# Minibinder for bacterial dihydrofolate reductase

Target, dihydrofolate reductase from Bacteria: MILSHIAAMAKNRVIGKDNKLPWHLPEDLRFFKKMTDGRIMIMGRKTFESLPGHLPNRHHIIVSRSHFVADEGDVDFVSSIDEALKLAEELIADPSEEVFIVGGGEIYKQTLDKVDRIYLTVIDQEVEGDAKYPEFDESRFILEKDEGRPGPPPFAFRTYVRK

Starting design, the first incumbent: EKEYNRKEIREVFDRALEKFGDALTPKEQKDYKRYRDKVVKDESTMSAQMIKAQIAYAFDWLNLEADIEKLEEYLDKVLKELQ

The predicted pose of the binder on its target:
Amino acid sequence: MILSHIAAMAKNRVIGKDNKLPWHLPEDLRFFKKMTDGRIMIMGRKTFESLPGHLPNRHHIIVSRSHFVADEGDVDFVSSIDEALKLAEELIADPSEEVFIVGGGEIYKQTLDKVDRIYLTVIDQEVEGDAKYPEFDESRFILEKDEGRPGPPPFAFRTYVRK
Amino acid sequence: EKEYNRKEIREVFDRALEKFGDALTPKEQKDYKRYRDKVVKDESTMSAQMIKAQIAYAFDWLNLEADIEKLEEYLDKVLKELQ
């Protein structure tokens, strides 16, 4: 299993405020949809509840301490990150398949030491917010891509691959 | 810069759905209304820029990508009328 983070953050690392994105960036959303299409997405319950709806052609694994049985076949609830990773490994047909961690900040923080790739959109503005993408030792990764976009606001698609 | 109250935030969401909602399936319209209700519940006021961002994000997420520029132009008009 290739484990990846996919996130968008402000210059000050904010990824959200009050369970909302403080921006709308169509190019980033298209990138997110393209990368996750046909893949497993792992997320916390707050992130899942913040989405306008399910994305088609994805499997959603939701980390929540409270059990909730979804009435839909594209969603599974698990009680821990370790259970989420184990279930994802069982569901993939090929060990080279990419599985995505899509937030929130606590889930990113707890999976950071396990991640093989980080897809990080960095937005060139500072915003106020209560959820952040964790700081990480960038020297442990190769910066494979750093693709700037004019915006507005200006932003960059960065791809980090673990050494 | 004007801060919009809950009634005004809901009105902007509803007018966006009225104008552009025909491109959404019934399920997508239900999901949009659920998202609107969440945003309105969580905020006492929002700026014009933030309201536009939340509505455009919701439509773009629900697969109305082709009309985002027209949506944002319409939202500018609606927000100005509510000023």

All the structures and binding results on this page were computed; none was measured in a laboratory.

## 1. M50Q

According to the structural model, M50Q left binding to the target about unaffected, and the starting design remained the incumbent. Position 50 is in the binder's helix 3, where the methionine had rested against the target's P22. The glutamine made no lasting contact with the target. Elsewhere, the binder's K38 came up against the target's S50. Methionine is the more natural partner for a proline, being nonpolar, but this one contact seems to have carried little of the predicted binding.

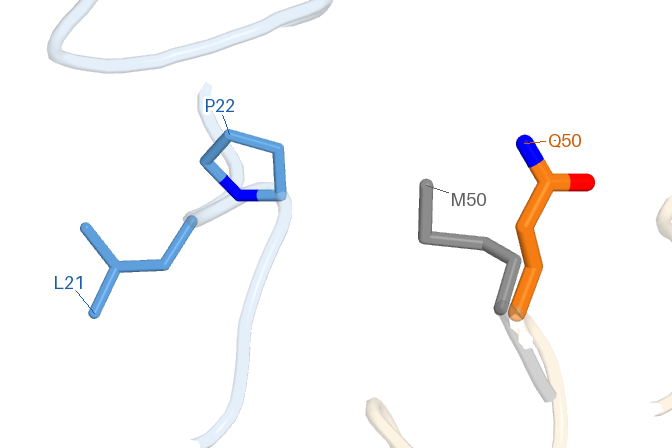
Close-up of M50Q, with the old side chain in gray, the new one in orange and the target's L21 and P22 in blue. These views use one predicted model apiece and draw its polar contacts as dashes; the text follows the consensus of the predictions, so the two can differ.

## 2. D31L

Binding with D31L was predicted to worsen by a large margin, so the edit was dropped. Position 31 is in helix 2, at the edge of the interface, and its aspartate had made only passing contact with the target's P52 and G53. The leucine settled more firmly against G53, while Y57 of the binder lost its contact with the target's H24. A gain at the edited position and one loss elsewhere do not account for so large a drop, and the cause stays open.

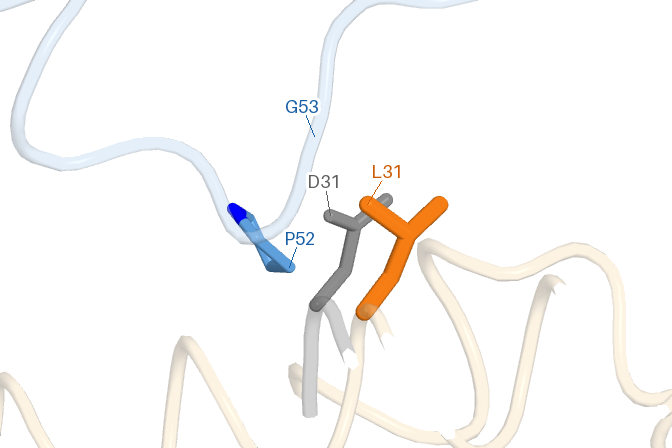
Close-up of D31L, with the old side chain in gray, the new one in orange and the target's P52 and G53 in blue.

## 3. L62R

The binder with L62R was predicted to be a weaker hit than the incumbent, which stayed in place. L62 sits towards the end of helix 3, where its nonpolar side chain lay against the target's P52. The arginine gave up that packing and hydrogen-bonded to the backbone of P52 instead. Nearby, the binder's Y57 moved its contact from the target's H24 to L29. One plausible reading is that a large, charged side chain was a poor exchange for a nonpolar one beside a proline, even with a new hydrogen bond.

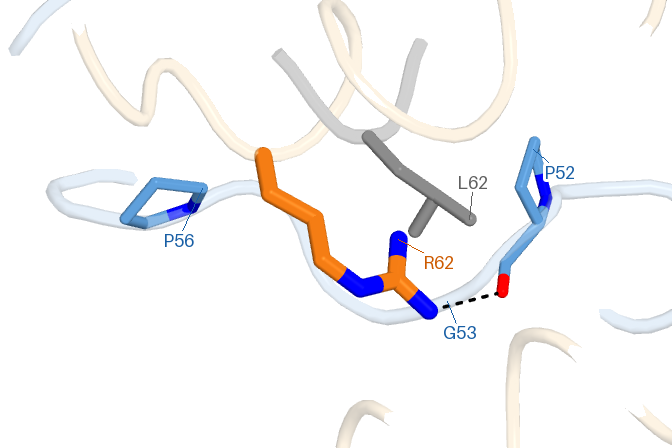
Close-up of L62R, with the old side chain in gray, the new one in orange and the target's P52, G53 and P56 in blue.

## 4. L62K

L62K, within the binding region of the binder, was predicted to have a roughly neutral influence on binding to the target. The incumbent did not change. The lysine no longer packed on the target's P52 as the leucine had, and only grazed K33, P52 and G53. The binder's Y57 picked up a contact with L29 and, unlike in the arginine version, also kept H24. Lysine and arginine carry the same charge, so charge alone cannot explain why one was tolerated and the other was not. The contacts do not settle the question.

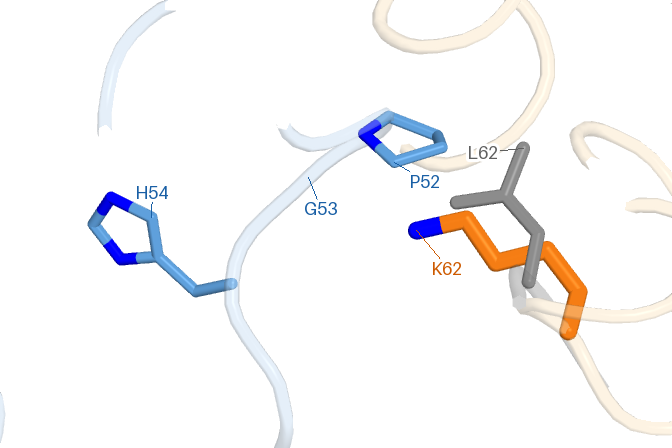
Close-up of L62K, with the old side chain in gray, the new one in orange and the target's P52, G53 and H54 in blue.

## 5. E43Q

Relative to the incumbent, E43Q was not expected to alter the association with the target appreciably, and it was not carried forward. Position 43 is in the loop between helices 2 and 3. Its glutamate formed a salt bridge with the target's K20, but it also sat close to the target's D18, which has the same negative charge. The uncharged glutamine kept the contact with K20 and lost the salt bridge. Removing the attraction to K20 also removed the repulsion from D18, and the two may have roughly cancelled.

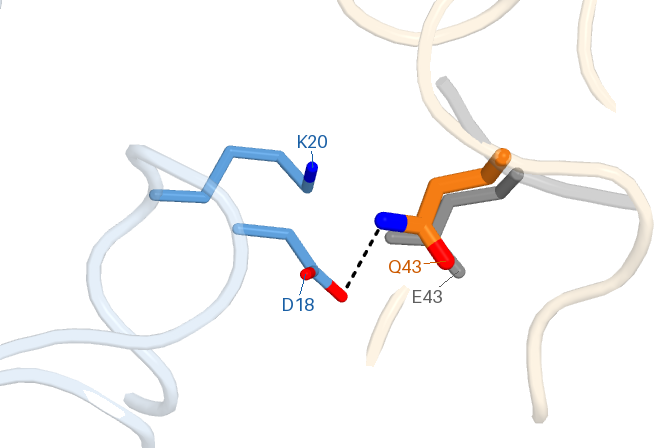
Close-up of E43Q, with the old side chain in gray, the new one in orange and the target's D18 and K20 in blue.

## 6. E43W

According to the structural model, E43W left binding to the target about where it was, so the incumbent was kept. At this loop position the tryptophan turned to the target's K17, and the glutamate's salt bridge with K20 was gone. The neighboring D42 of the binder formed a salt bridge with K20 in its place. That substitution may be why the loss cost so little. Together with the glutamine version, it suggests that the predicted binding did not depend on an acid at position 43 itself.

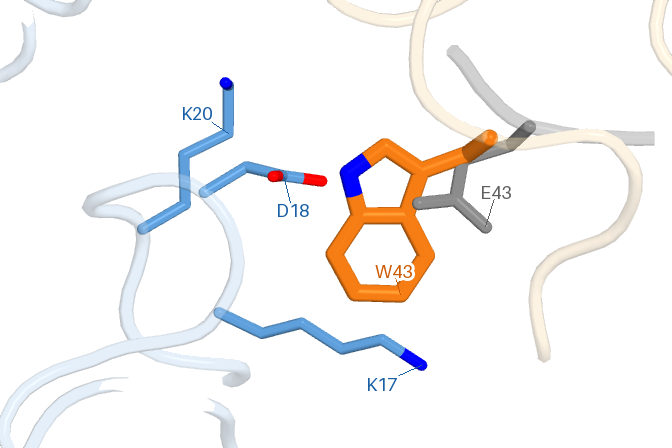
Close-up of E43W, with the old side chain in gray, the new one in orange and the target's K17, D18 and K20 in blue.

## 7. A56L

Binding with A56L was predicted to improve, and the edited design became the new incumbent. Position 56 is in the middle of helix 3, facing the target's H24. The small alanine already touched that histidine, and the leucine kept the contact with a larger nonpolar side chain. Changes followed elsewhere in the binder. D42 formed a salt bridge with the target's K20, and Q49 both packed on P22 and hydrogen-bonded to its backbone. Against these, E43 lost its packing on K20 and Y57 its contact with L21. The extra nonpolar bulk beside H24 probably helped, though the shifts around it may have contributed.

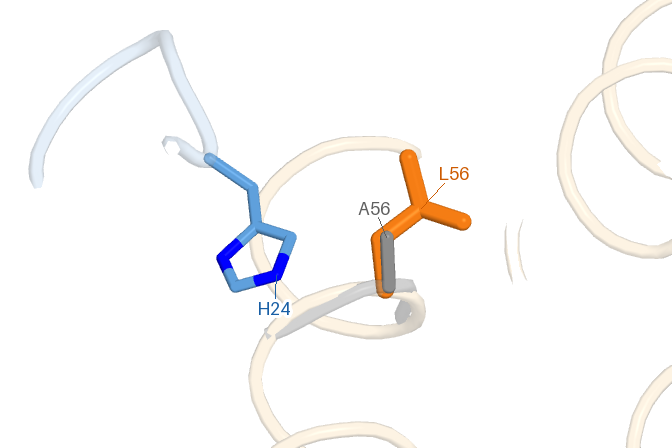
Close-up of A56L, with the old side chain in gray, the new one in orange and the target's H24 in blue.

## 8. Q54R

The binder with Q54R was predicted to be a hit comparable to the incumbent, so A56L alone was carried on. Q54, in helix 3, packed on the target's K20, and its side chain hydrogen-bonded to the backbone of L21. The arginine gave up both and only brushed N19. The binder's D42 also lost its salt bridge with K20, while D31 gained a contact with G53. Like charges on arginine and K20 may explain why the new side chain left the lysine, but the contacts do not show what made up for the losses.

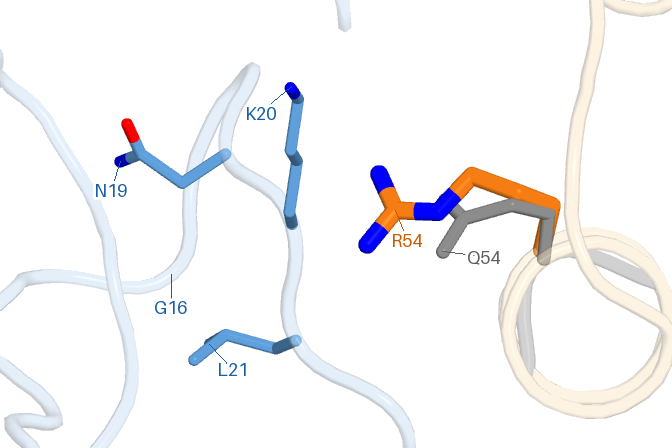
Close-up of Q54R, with the old side chain in gray, the new one in orange and the target's G16, N19, K20 and L21 in blue.

## 9. L56D

L56D, within the binding region of the binder, was predicted to disfavor binding to the target strongly. The incumbent kept its leucine. The aspartate still touched the target's H24, so the contact remained but its character changed from nonpolar to charged. D42 lost its salt bridge with K20, and Q49 lost both its packing on P22 and its hydrogen bond to that residue's backbone. E43 and Y57 regained their contacts with K20 and L21. Taken with the gain from alanine to leucine, this suggests that position 56 calls for a nonpolar side chain of some size.

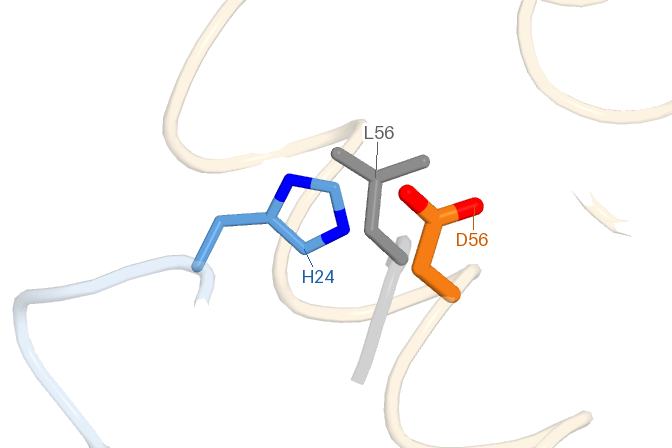
Close-up of L56D, with the old side chain in gray, the new one in orange and the target's H24 in blue.

## 10. Q54W

Relative to the incumbent, Q54W was predicted to weaken the association with the target greatly, and it was rejected. The tryptophan packed on both K20 and L21 of the target, but the glutamine's hydrogen bond to the backbone of L21 was lost. Further along helix 3, Q49 let go of P22 and M50 of K20, while Y57 gained L29. The arginine version had also lost that hydrogen bond, at little predicted cost, so its loss is not enough of an explanation. The bulk of the aromatic side chain is a likelier cause.

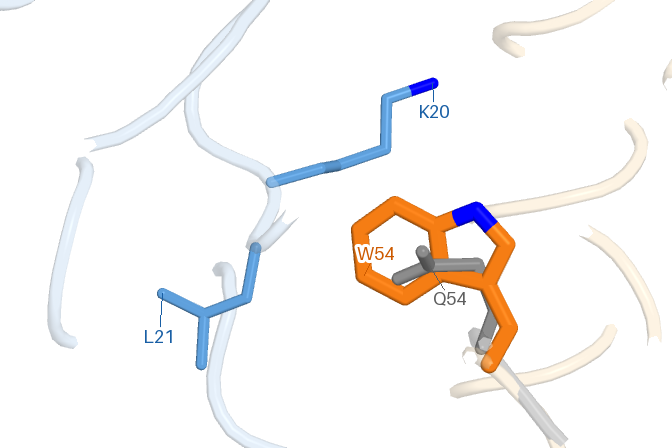
Close-up of Q54W, with the old side chain in gray, the new one in orange and the target's K20 and L21 in blue.

## 11. K38A

According to the structural model, K38A decreased binding to the target, and the lysine was retained. K38 is in helix 2, where it lay against the target's E49 and S50. The short alanine reached neither. In helix 3, Q49 lost its contacts with P22 and M50 its contact with K20, while E43 regained K20 and Y57 regained L21. A likely reason for the loss is that lysine is long and positively charged, which suits a site beside the negative E49, and alanine offers neither length nor charge.

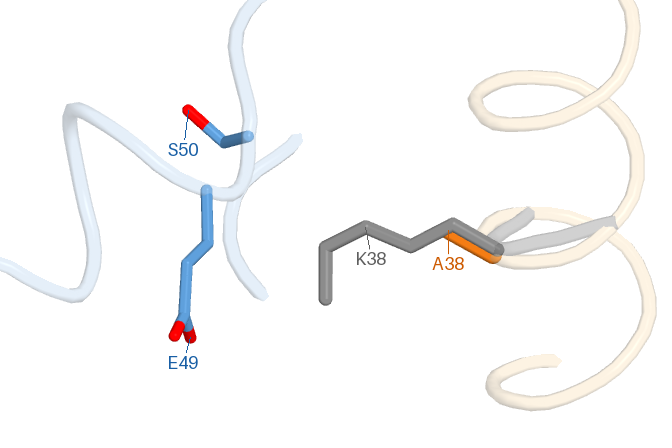
Close-up of K38A, with the old side chain in gray, the new one in orange and the target's E49 and S50 in blue.

## 12. Q54Y

Binding with Q54Y was predicted to worsen, and the incumbent stood. The tyrosine kept the glutamine's packing on the target's K20 but not its hydrogen bond to the backbone of L21. Again Q49 lost P22 and M50 lost K20, while D31 gained G53 and Y57 gained L21. The drop was smaller than with tryptophan, the larger of the two aromatic side chains. That is consistent with a place in helix 3 that has little tolerance for a bulky ring.

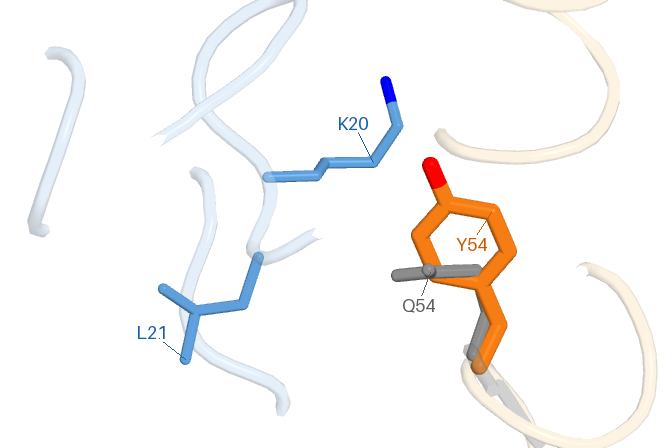
Close-up of Q54Y, with the old side chain in gray, the new one in orange and the target's K20 and L21 in blue.

## 13. R34E

The binder with R34E was predicted to be a weaker hit than the incumbent, and the edit went no further. In the incumbent, R34 of helix 2 hydrogen-bonded through its side chain to the backbone of the target's L51 and P52. The glutamate, shorter and of opposite charge, made no lasting contact. K38 exchanged its packing on E49 for a hydrogen bond to that residue's backbone, and Q49 lost P22. E43 and Y57 regained K20 and L21. The loss of arginine's hydrogen bonds is the simplest explanation.

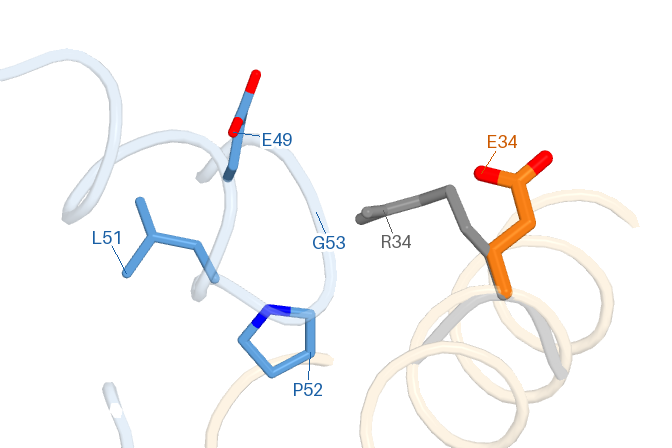
Close-up of R34E, with the old side chain in gray, the new one in orange and the target's E49, L51, P52 and G53 in blue.

## 14. L62V

L62V, within the binding region of the binder, was predicted to disfavor binding to the target. The leucine stayed in the incumbent. Valine is also nonpolar but shorter, and it no longer held on to the target's P52. Q49 lost P22 and M50 lost K20, while E43 and Y57 regained K20 and L21. The missing reach probably mattered, but it cannot be the whole story, since lysine had also given up the packing on P52 and was tolerated in the starting design.

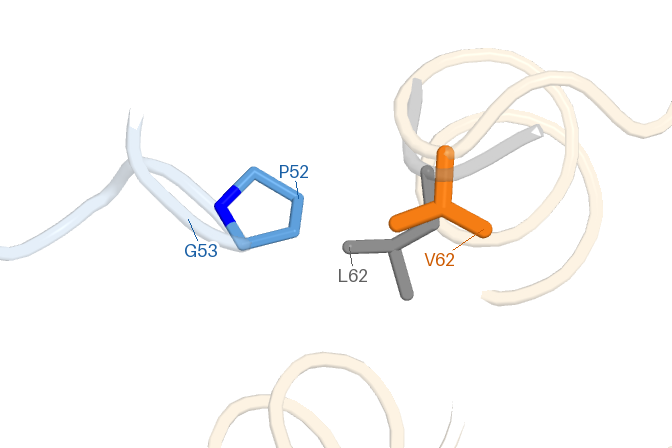
Close-up of L62V, with the old side chain in gray, the new one in orange and the target's P52 and G53 in blue.

## 15. D60W

Relative to the incumbent, D60W was predicted to weaken the association with the target severely, and it was discarded. D60, in helix 3, hydrogen-bonded to the target's H24 and packed on H24 and L29, while its backbone hydrogen-bonded to K33. The tryptophan kept the backbone bond and the contact with L29, and added packing on R30 and K33, but it lost H24 altogether. Q49 and M50 also lost contacts, with P22 and K20. More packing did not compensate, probably because tryptophan replaced a small, acidic partner for the histidine with a bulky, uncharged one.

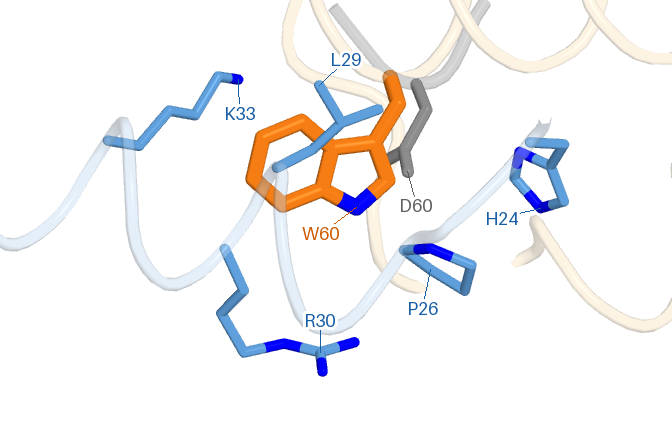
Close-up of D60W, with the old side chain in gray, the new one in orange and the target's H24, P26, L29, R30 and K33 in blue.

## 16. A53I

According to the structural model, A53I left binding to the target about unaffected, so the alanine was kept. Position 53 is in helix 3, against the target's P22 and W23, and the isoleucine packed on the same two residues. Around it, D42 lost its salt bridge with K20 and Q49 its contacts with P22, while D31, E43 and Y57 gained contacts with G53, K20 and L21. Both side chains are nonpolar, which may be why the exchange made little difference. The result also shows that Q49 could lose its hold on P22 without a clear predicted penalty.

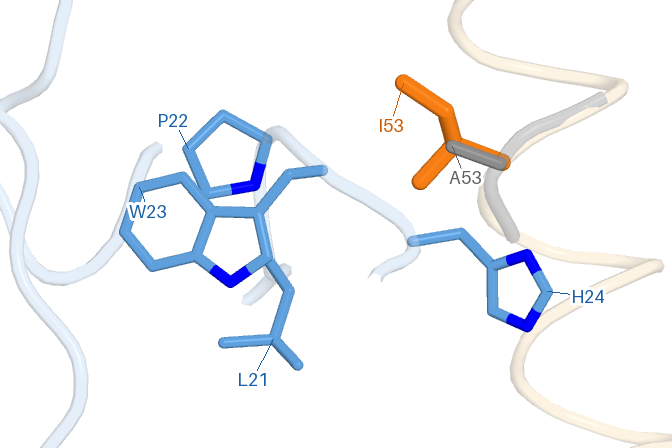
Close-up of A53I, with the old side chain in gray, the new one in orange and the target's L21, P22, W23 and H24 in blue.

## 17. L64D

Binding with L64D was predicted to improve, and the edit joined A56L in a new incumbent. Position 64 is in the loop after helix 3, where the leucine had packed on the target's K33. The aspartate formed a salt bridge with that lysine. The only other change was that M50 lost its contact with K20. The likely reason for the gain is charge: a negative side chain is a better match for a lysine than a nonpolar one.

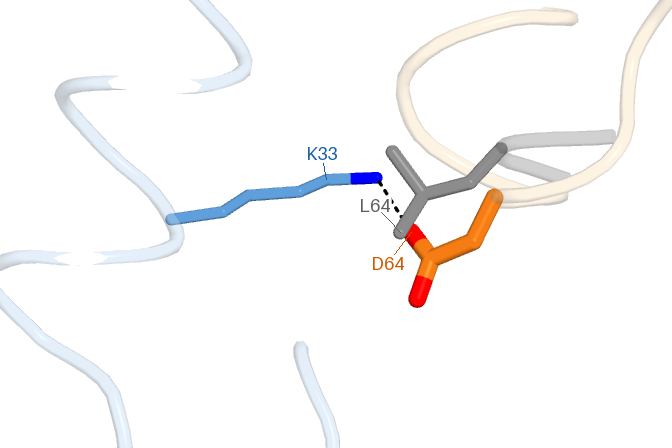
Close-up of L64D, with the old side chain in gray, the new one in orange and the target's K33 in blue.

## 18. Q49E

The binder with Q49E was predicted to be a weaker hit than the incumbent, which was left as it was. Q49, near the start of helix 3, packed on the target's P22 and hydrogen-bonded to its backbone. The glutamate, almost the same size but negatively charged, held neither contact. D42 lost its salt bridge with K20, M50 lost L21 and A53 lost P22, while E43, Y57 and I68 gained K20, L21 and H24. The added charge is the probable source of the trouble, as size hardly changed.

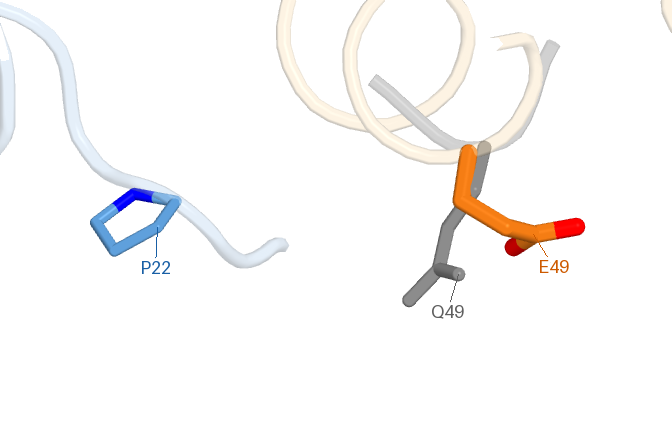
Close-up of Q49E, with the old side chain in gray, the new one in orange and the target's P22 in blue.

## Final design

The last incumbent, the starting design with A56L/L64D, was the best overall, and was predicted to bind far better than the starting design.

Final design: EKEYNRKEIREVFDRALEKFGDALTPKEQKDYKRYRDKVVKDESTMSAQMIKAQILYAFDWLNDEADIEKLEEYLDKVLKELQ

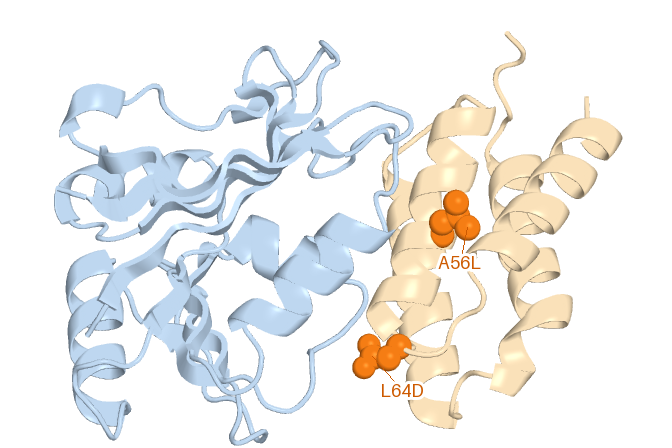
The whole final complex, with the target in pale blue, the binder in pale orange and the side chains that differ from the start as orange spheres.

## What this target wants from a binder

The predictions favor a binder whose helix 3 carries most of the interface, with helix 2 and the loops adding charged contacts at its edges.

Beside the target's H24, they favor a nonpolar side chain at position 56, with leucine ahead of alanine and aspartate far behind. They also favor keeping the acid at position 60, which hydrogen-bonds to the same histidine; tryptophan there was costly despite its extra packing.

The target's lysines reward negative charge, but not equally everywhere. At K33, an aspartate at position 64 was favored over leucine. At K20, the acid at position 43 could be replaced by glutamine or tryptophan with little predicted change. Near the target's E49, lysine at position 38 was favored over alanine.

Along the loop from K20 to P22, the predictions favor glutamine at positions 49 and 54. A negative charge at 49 was unfavorable, as were aromatic rings at 54, where arginine was tolerated. Positions 50 and 53 were more forgiving: glutamine did about as well as methionine at 50, and isoleucine about as well as alanine at 53.

Around the target's P52, leucine at position 62 was favored over valine and arginine, with lysine about equal to it in the starting design. Arginine at position 34 was favored over glutamate, although its hydrogen bonds to L51 and P52 do not appear in the final model. Leucine at position 31 is best avoided, for reasons the contacts leave unclear.

W61 makes the widest set of contacts in the final model, reaching L29, F32, L51, P52 and L55, with Y35, V39 and Y57 adding to the packing. None of these four was edited, so their importance is inferred from contacts alone.

The broader lesson is that a new contact was not a reliable sign of better predicted binding. The two edits that helped each matched the character of the target residue they faced: nonpolar bulk beside H24, and negative charge beside K33.